Client: The target is the tRNA threonylcarbamoyladenosine biosynthesis protein TsaE from Desulfonatronospira: MVDLSFVKPLFLPDEEATLELGRKLGLFFTSRGFFPAVFFCGELGTGKTTMIRGIVSALPGGDEAEVSSPSFNLANIYPTRPETLHVDLYRLQGLEPDQDVEELLAGQERLILLEWGDFLPESQRPRDRVDISLKFCNGSREALITLSGEGEKLRSSSICG

The starting nanobody is: QVQLVESGGGLVQAGGSLRLSCAASGRIDRNYLMGWFRQAPGKEREFVAAILLVIGFTYYADSVKGRFTISRDNAKNTVYLQMNSLKPEDTAVYYCAATSSPDYGPPDSPYDYWGQGTQVTVSS

Modelled complex:
């Protein structure tokens, strides 16, 4: 269980640590029946797709998913329950959608995982979300997990490892 | 192996409305970016609107913002363009386009598939 009660950086010494944090998040979402949109930000190579692989692998149906970067598509769709949309906003080159997308991202029937989520301005992000910032730290990585709206329910439970 | 068929074009008075449809067949899925372009006689083809099928994000040319609305029905593999407050300047052949591999923003993406076009004529 990852403890998010402090919302402080989590140290990720290697790729397996990134995967395991992802697995803990996926298990936590499943155990709570709560699937907020998850916004990833961080430079290339900080482990966004690796953590998404961890999350997806822990969901029902995750064994059937082949998680990879959506390098030639805008999105990958994984046959988890609920269905997972893995979207990479980098290829939009920072263009904002011309409509309010908050409701599109707030749906309860799909898990939406957004790489480069900081390309959406705060006003277009759903109230109920998880924000994950990944950065390099002395040859390793750190994750900062921020909870908003119904995501605050995760803060009352120990999810930090 | 994707075929796009537009419909809904026609003649309409200025200030009127039309709804275009683009039905896709073949191996199209929710990973596609679909959009509308138009070309008036003697002019270059220009971007009108696009939608990311998987998530529903929409994009518009400045000249149509607030007047045109793009939408989708993923169960029918169909994209719609609702055109309101039409002007004579909107007269053009409208083309539906699609790609599974956008490399740039929707106006500049290299679209792989194109429909035959449907004529929209707005009389003054």
């Amino acid at each position: 269980m990852v403890d998010l009660s402090f919302v402080k950086p989590l140290f990720l010494p290697d790729e397996e640590a990134t995967l395991e944090l992802g697995r803990k998040l996926g298990l936590f979402f499943t155990s709570r029946g709560f699937f907020p949109a998850v916004f990833f930000c961080g430079e290339l190579g900080t482990g966004k797709t690796t953590m998404i692989r961890g999350i997806v692998s822990a969901l029902p149906g995750g064994d059937e998913a082949e998680v990879s970067s959506p390098s030639f598509n805008l999105a990958n769709i994984y046959p988890t329950r609920p269905e997972t949309l893995h979207v990479d906003l980098y290829r939009l080159q920072g263009l904002e959608p011309d409509q309010d997308v908050e409701e599109l991202l707030a749906g309860q029937e799909r898990l939406i995982l957004l790489e480069w989520g900081d390309f959406l301005p705060e006003s277009q992000r759903p109230r109920d979300r998880v924000d994950i910032s990944l950065k390099f730290c002395n040859g390793s990585r750190e994750a900062l997990i921020t909870l908003s709206g119904e995501g605050e329910k995760l803060r009352s439970s120990s999810i930090c490892g | 192996q994707v075929q796009l068929v537009e419909s809904g074009g026609g003649l309409v008075q200025a200030g009127g409305s039309l709804r275009l449809s683009c039905a896709a067949s073949g191996r199209i899925d929710r990973n596609y970016l679909m959009g509308w372009f138009r070309q008036a006689p003697g002019k270059e083809r220009e971007f009108v609107a696009a939608i990311l099928l998987v998530i529903g994000f929409t994009y518009y040319a400045d000249s149509v913002k607030g007047r045109f609305t793009i939408s989708r029905d993923n169960a029918k593999n169909t994209v719609y363009l609702q055109m309101n407050s039409l002007k004579p300047e909107d007269t053009a052949v409208y083309y539906c386009a699609a790609t599974s591999s956008p490399d740039y923003g929707p106006p500049d993406s290299p679209y792989d598939y194109w429909g035959q076009g449907t004529q929209v004529t707005v009389s003054s």

Consultant: All structures and binding outcomes here are computed predictions, not measurements.

Client: What does V54M+F57M+Y59I do in the binder's CDR2?

Consultant: V54 rests against the target's A75, I77 and L85, F57 against its P97, V101, L105 and L120, and Y59 against its P97. By the model, this variant is far less likely to bind than the start. Its placement is uncertain, but losing both rings may weaken hydrophobic packing.

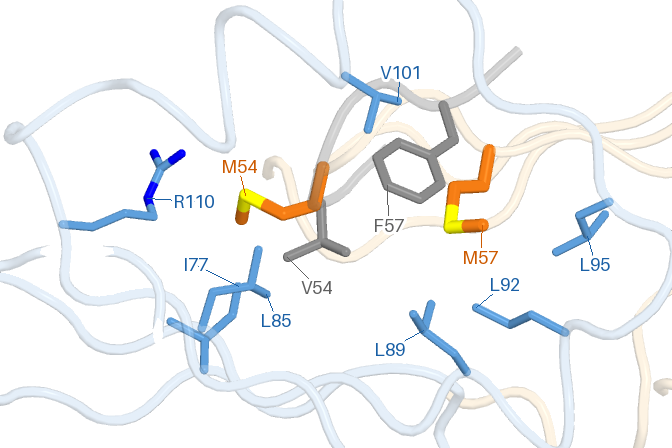
F57M+V54M near target I77, L85 and V101, with old side chains gray, new ones orange and target residues blue. These views use one predicted model apiece and draw its polar contacts as dashes; the text counts only contacts that most of the models share.

Client: And L52N+F57Y+S101D?

Consultant: Besides F57, this changes L52, which contacts target L74, and CDR3's S101, which hydrogen-bonds to the backbone of target F72. Predicted binding becomes much less likely, with no reliable pose. Added polarity may suit this greasy surface poorly.

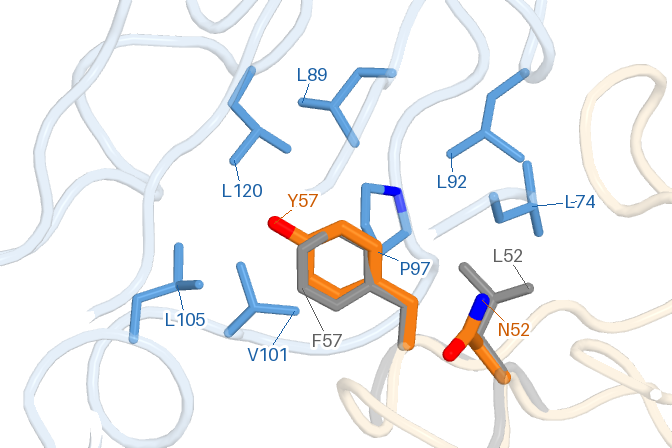
F57Y+L52N overlaid on the earlier pose, near target L74, V101 and L105.

Client: What about S100N+S101N+Y104F, all in CDR3?

Consultant: S101 makes that hydrogen bond, while S100 grazes target F72 and N73, and Y104 grazes target R91. The model rates binding less likely. Without a dependable structure, the cause is unclear.

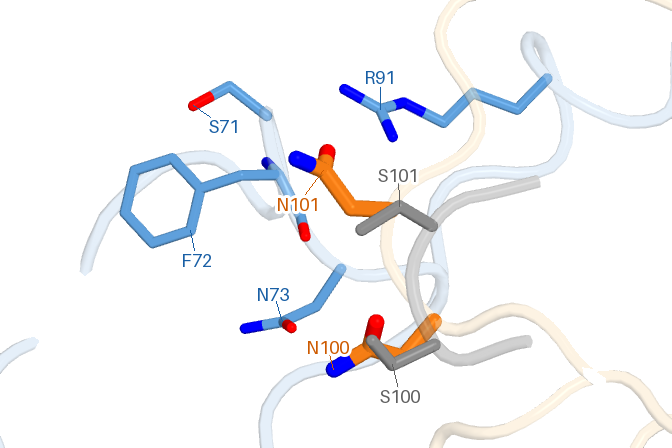
S101N+S100N beside target F72 and N73.

Client: And S100V alone?

Consultant: Replacing the serine beside target F72 and N73 lowers the predicted chance of binding. Valine doesn't help in this background, and no trustworthy contacts explain why.

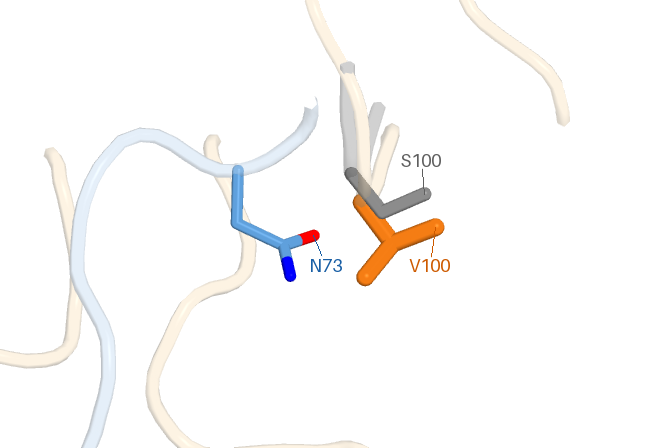
S100V beside target N73.

Client: How does I55W+S100H+Y104N fare?

Consultant: CDR2's I55 leans on target L105; the other two make only light contact. The variant is far less likely to bind, by the model. Its pose is unresolved, though tryptophan may be too bulky here.

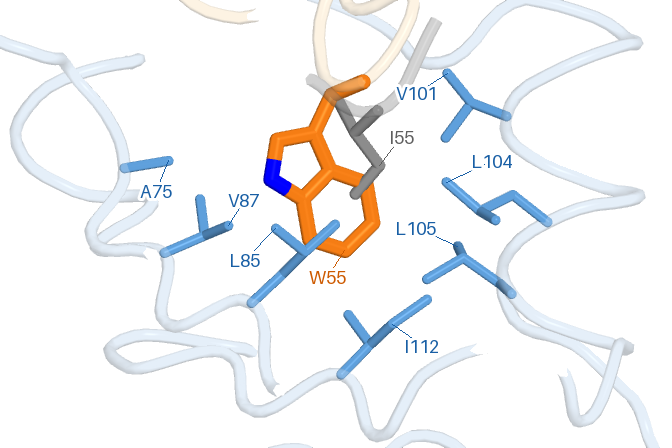
I55W among target V87, L104 and L105.

Client: What about I55F+F57M+P106L?

Consultant: I55 and F57 share target L105, and CDR3's P106 brushes target L95. The modelled likelihood of binding falls sharply. No firm pose emerges, but reshaping both CDR2 side chains could spoil their joint fit.

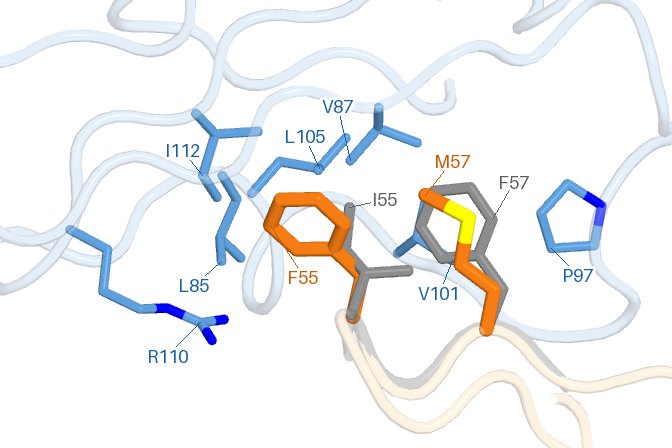
I55F+F57M overlaid on the earlier pose, near target V87, V101 and L105.

Client: And V54I?

Consultant: V54 nestles against target A75, I77 and L85, its backbone hydrogen-bonded to target R110. With isoleucine, binding is predicted to be less likely. The new contacts are uncertain; perhaps even one extra carbon crowds this spot.

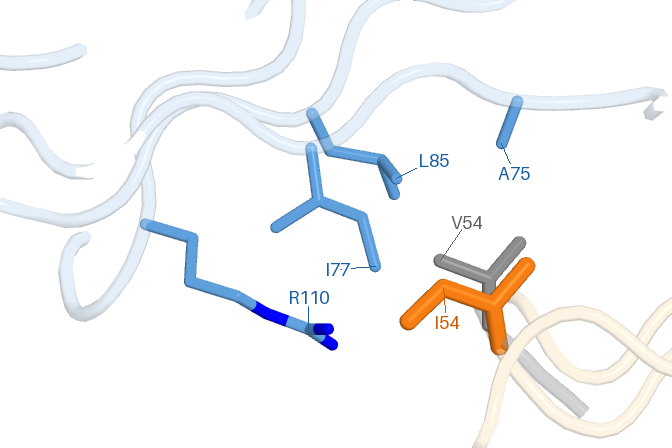
V54I beside target A75, I77 and L85.

Client: What happens with V54W+Y104L+G105T?

Consultant: The same valine changes, along with CDR3's Y104 and G105, which both skim target R91. The model finds binding far less likely and cannot place the binder reliably. Crowding at binder position 54 is again plausible, though not isolated.

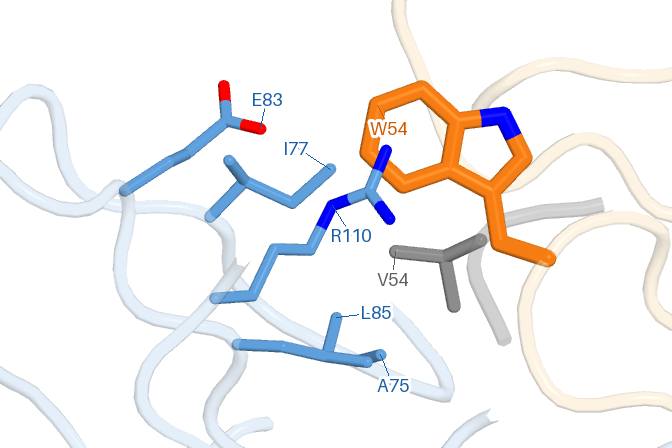
V54W near target I77, L85 and R110.

Client: And L52N+I55L+F57H?

Consultant: These CDR2 residues cover hydrophobic target side chains, including L74, V101 and L105. Predicted binding is much less likely. The geometry is unsettled, but asparagine and histidine probably cover such a surface poorly.

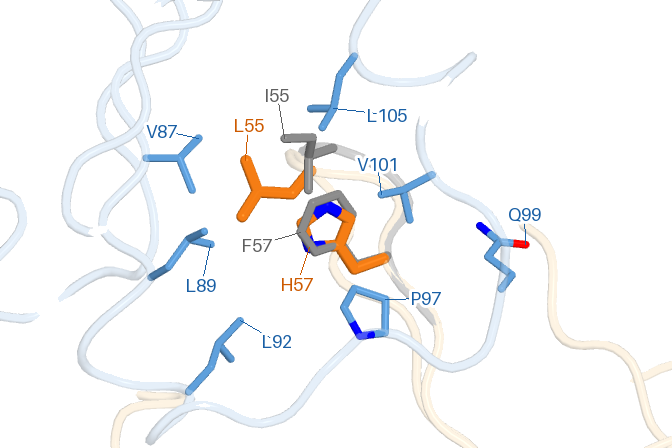
F57H+I55L overlaid on the earlier pose, near target P97, V101 and L105.

Client: What of V54M+I55T+G105V?

Consultant: V54 and I55 meet the hydrophobic patch, and G105 lightly touches target R91 and L95. The computed chance of binding drops steeply, with no credible pose. Lengthening residue 54 while making 55 more polar may disrupt CDR2's fit.

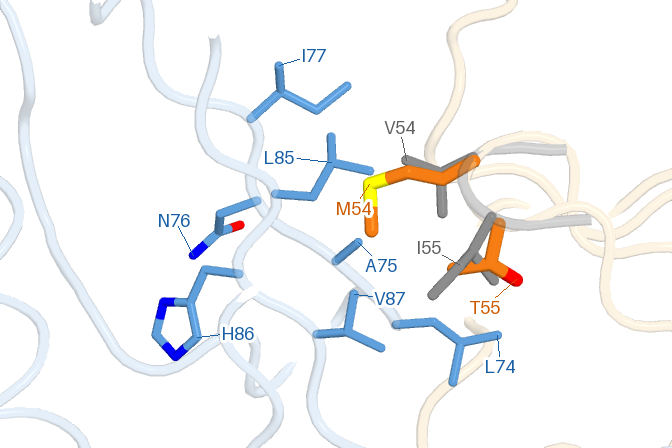
V54M+I55T overlaid on the earlier pose, near target A75, I77 and L85.

Client: And R30W+T58A+Y59I?

Consultant: CDR1's R30 lies against target I77 and forms a salt bridge with its E83. T58 pairs backbones with target D98, and Y59 contacts target P97. By the model, binding is far less likely, so the start remains the running best. The pose is doubtful, but tryptophan cannot keep the salt bridge, which may contribute.

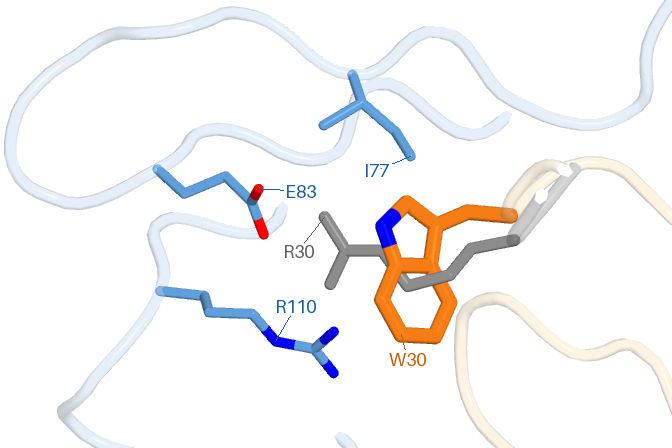
R30W overlaid on the earlier pose, near target I77, E83 and R110.

Client: How about M34V+Y104S+P106G?

Consultant: CDR1's M34 has no stable target contact, while Y104 grazes target R91 and P106 target L95. This variant is more likely to bind, by the model, and becomes the running best. V34 and S104 make no lasting contact, G106 skims target R91, L92 and G94, and binder D103 loses its salt bridge to R91. These contacts don't explain the gain; CDR3 may settle more easily with smaller residues.

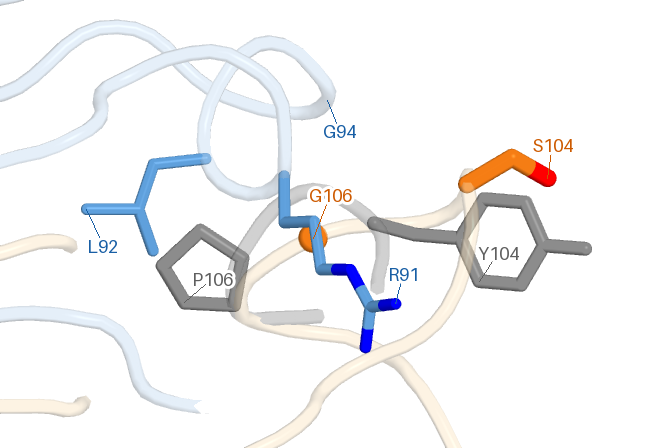
P106G+Y104S near target R91, L92 and G94, with the old binder overlaid on the new pose.

Client: On that background, what does D29G+S100V+P110S do?

Consultant: CDR1's D29 and CDR3's P110 lack steady target contacts, and S100 now shares a backbone hydrogen bond with target L74. The predicted likelihood of binding rises, making this the running best. V100 keeps that bond and adds packing against target N73, while G29 and S110 stay unengaged. That packing may help, but S100V alone was unfavorable earlier, so either context matters or the other mutations supply the gain.

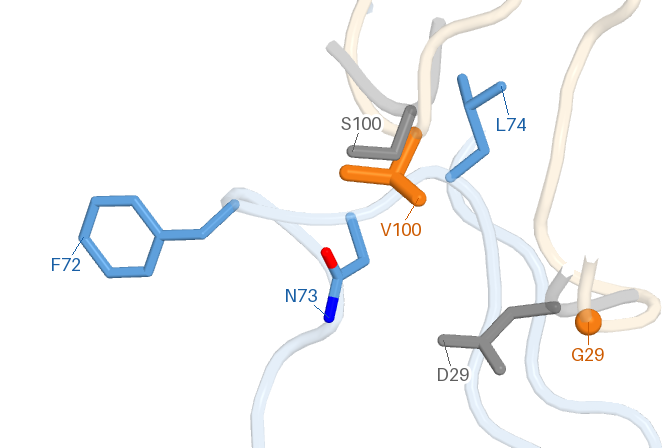
S100V+D29G, with target F72, N73 and L74.

Client: And N31L+F57E+Y59M?

Consultant: CDR1's N31 contacts target A75, F57 sits among target P97, V101, L104, L105 and L120, and Y59 lies along target L95, E96 and P97. The model makes binding far less likely than for the running best. No pose is dependable, but burying glutamate's charge among leucines would probably be costly.

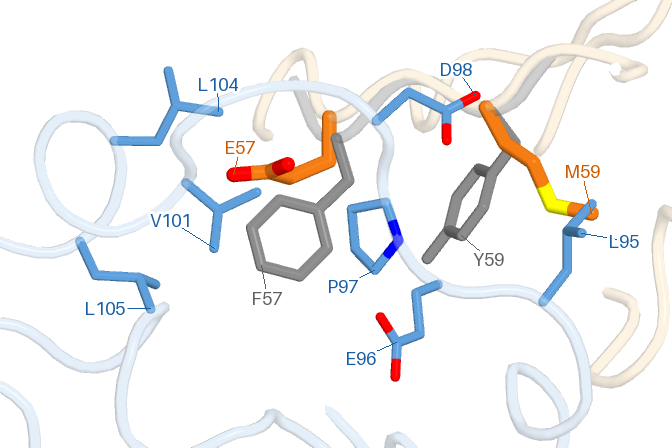
F57E+Y59M overlaid on the earlier pose, near target P97, V101 and L105.

Client: What about N31Y+V100N+D103L?

Consultant: N31 meets target A75, V100 meets target N73 and L74, and CDR3's D103 brushes target R91. Binding is predicted to be much less likely. The binder shifts: Y31 spreads over target N73, A75, N76 and I77, and L103 reaches target N73 and L74. However, N100 disengages and F57 loses target L120, so the new contacts seem to come at the expense of a better arrangement.

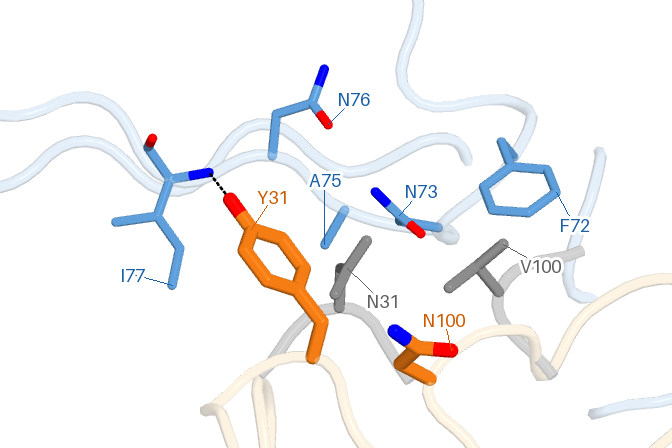
N31Y+V100N near target N73, A75 and I77.

Client: And V100S+D103E+P107Y?

Consultant: Alongside V100 and D103, this changes CDR3's P107, which rests on target L92 and L95. The modelled chance of binding declines. S100 keeps only the backbone bond to target L74, E103 still grazes target R91, and Y107 finds no steady partner. I55 gains target L104, but V54 loses target A75 and F57 target P97. Looser packing in both loops is a plausible cause.

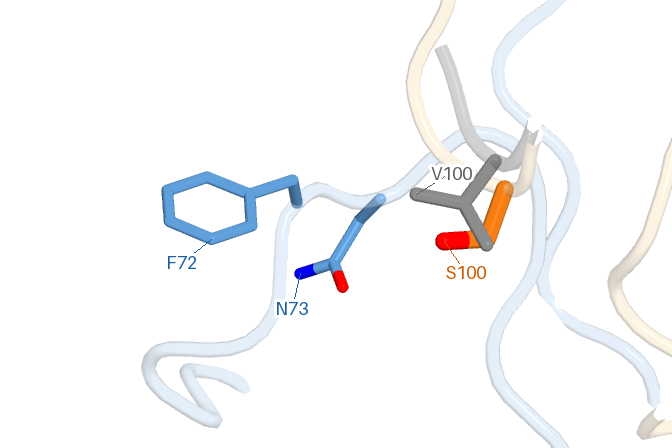
V100S beside target F72 and N73.

Client: What does G106S do?

Consultant: This CDR3 glycine only skims target R91 and Q93. With serine, the design is more likely to bind, by the model, and becomes the running best. S106 itself has no stable target contact. Elsewhere, N31 gains a hydrogen bond to target N73, V100 packs against target L74 and S104 against target G94, while P107 loses target L95. The benefit is probably indirect, through the loop's shape.

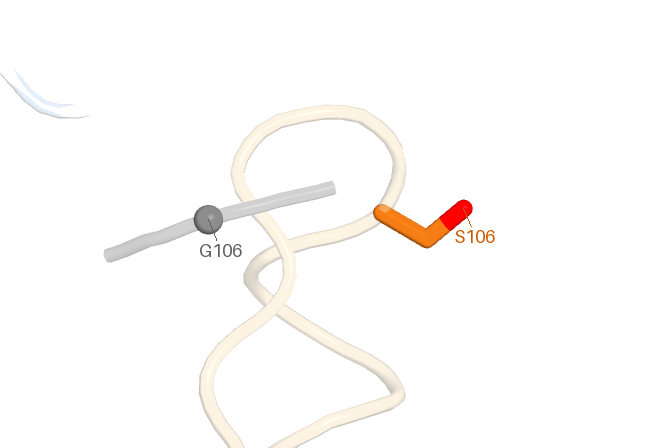
G106S, with the old binder overlaid on the new pose and no target residue near enough to draw.

Client: And R30S+V100S+S110P?

Consultant: R30 engages target I77 and E83, V100 presses on target N73 and L74, and S110 has no steady partner. Predicted binding becomes far less likely. S30 merely grazes I77, S100 makes just a backbone bond to L74, and P110 stays unengaged. CDR2 gains contacts with target Q99, R110 and I112, but N31 loses its bond to target N73's backbone, and S104 leaves target G94 and L95. Losing the salt bridge and CDR3 packing probably outweighs the gains.

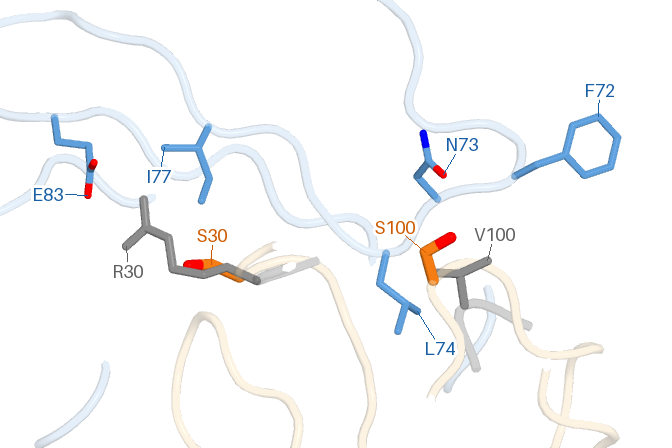
V100S+R30S near target N73, L74, I77 and E83.

Client: Which design is best overall?

Consultant: The one carrying D29G+M34V+S100V+Y104S+P106S+P110S: QVQLVESGGGLVQAGGSLRLSCAASGRIGRNYLVGWFRQAPGKEREFVAAILLVIGFTYYADSVKGRFTISRDNAKNTVYLQMNSLKPEDTAVYYCAATVSPDSGSPDSSYDYWGQGTQVTVSS

By the model, it is far more likely to bind than the start, and its interface is confidently predicted.

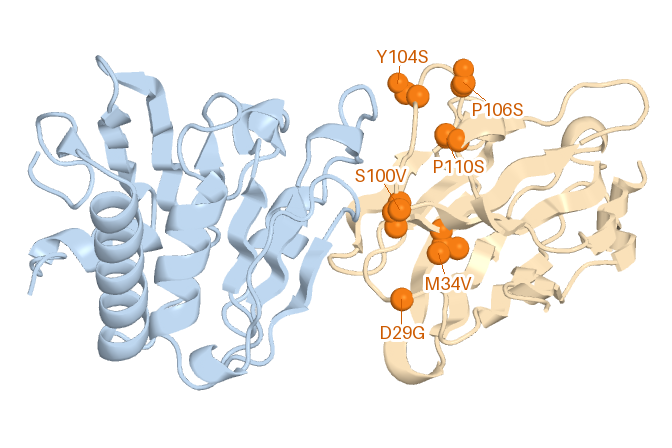
The final complex, target pale blue and binder pale orange, with side chains that differ from the start as orange spheres.

Client: What does this target want from a binder?

Consultant: The predictions favor a closely fitting hydrophobic CDR2: compact V54 against target A75, I77 and L85, aliphatic I55 against target V87, aromatic F57 on target V101 and L105, and Y59 along target L95 to P97. Polar contacts surround it, with positive R30 pairing with target E83, N31 hydrogen-bonding to target N73, and T58 to target D98.

In CDR3, they favor V100 and P102 over target L74, with small serines at binder positions 104 and 106, although valine is supported only alongside other mutations. They disfavor enlarging V54, and combinations that replace I55 or F57 or remove R30's charge. Most of those mutations came in groups, so their individual costs remain inferences.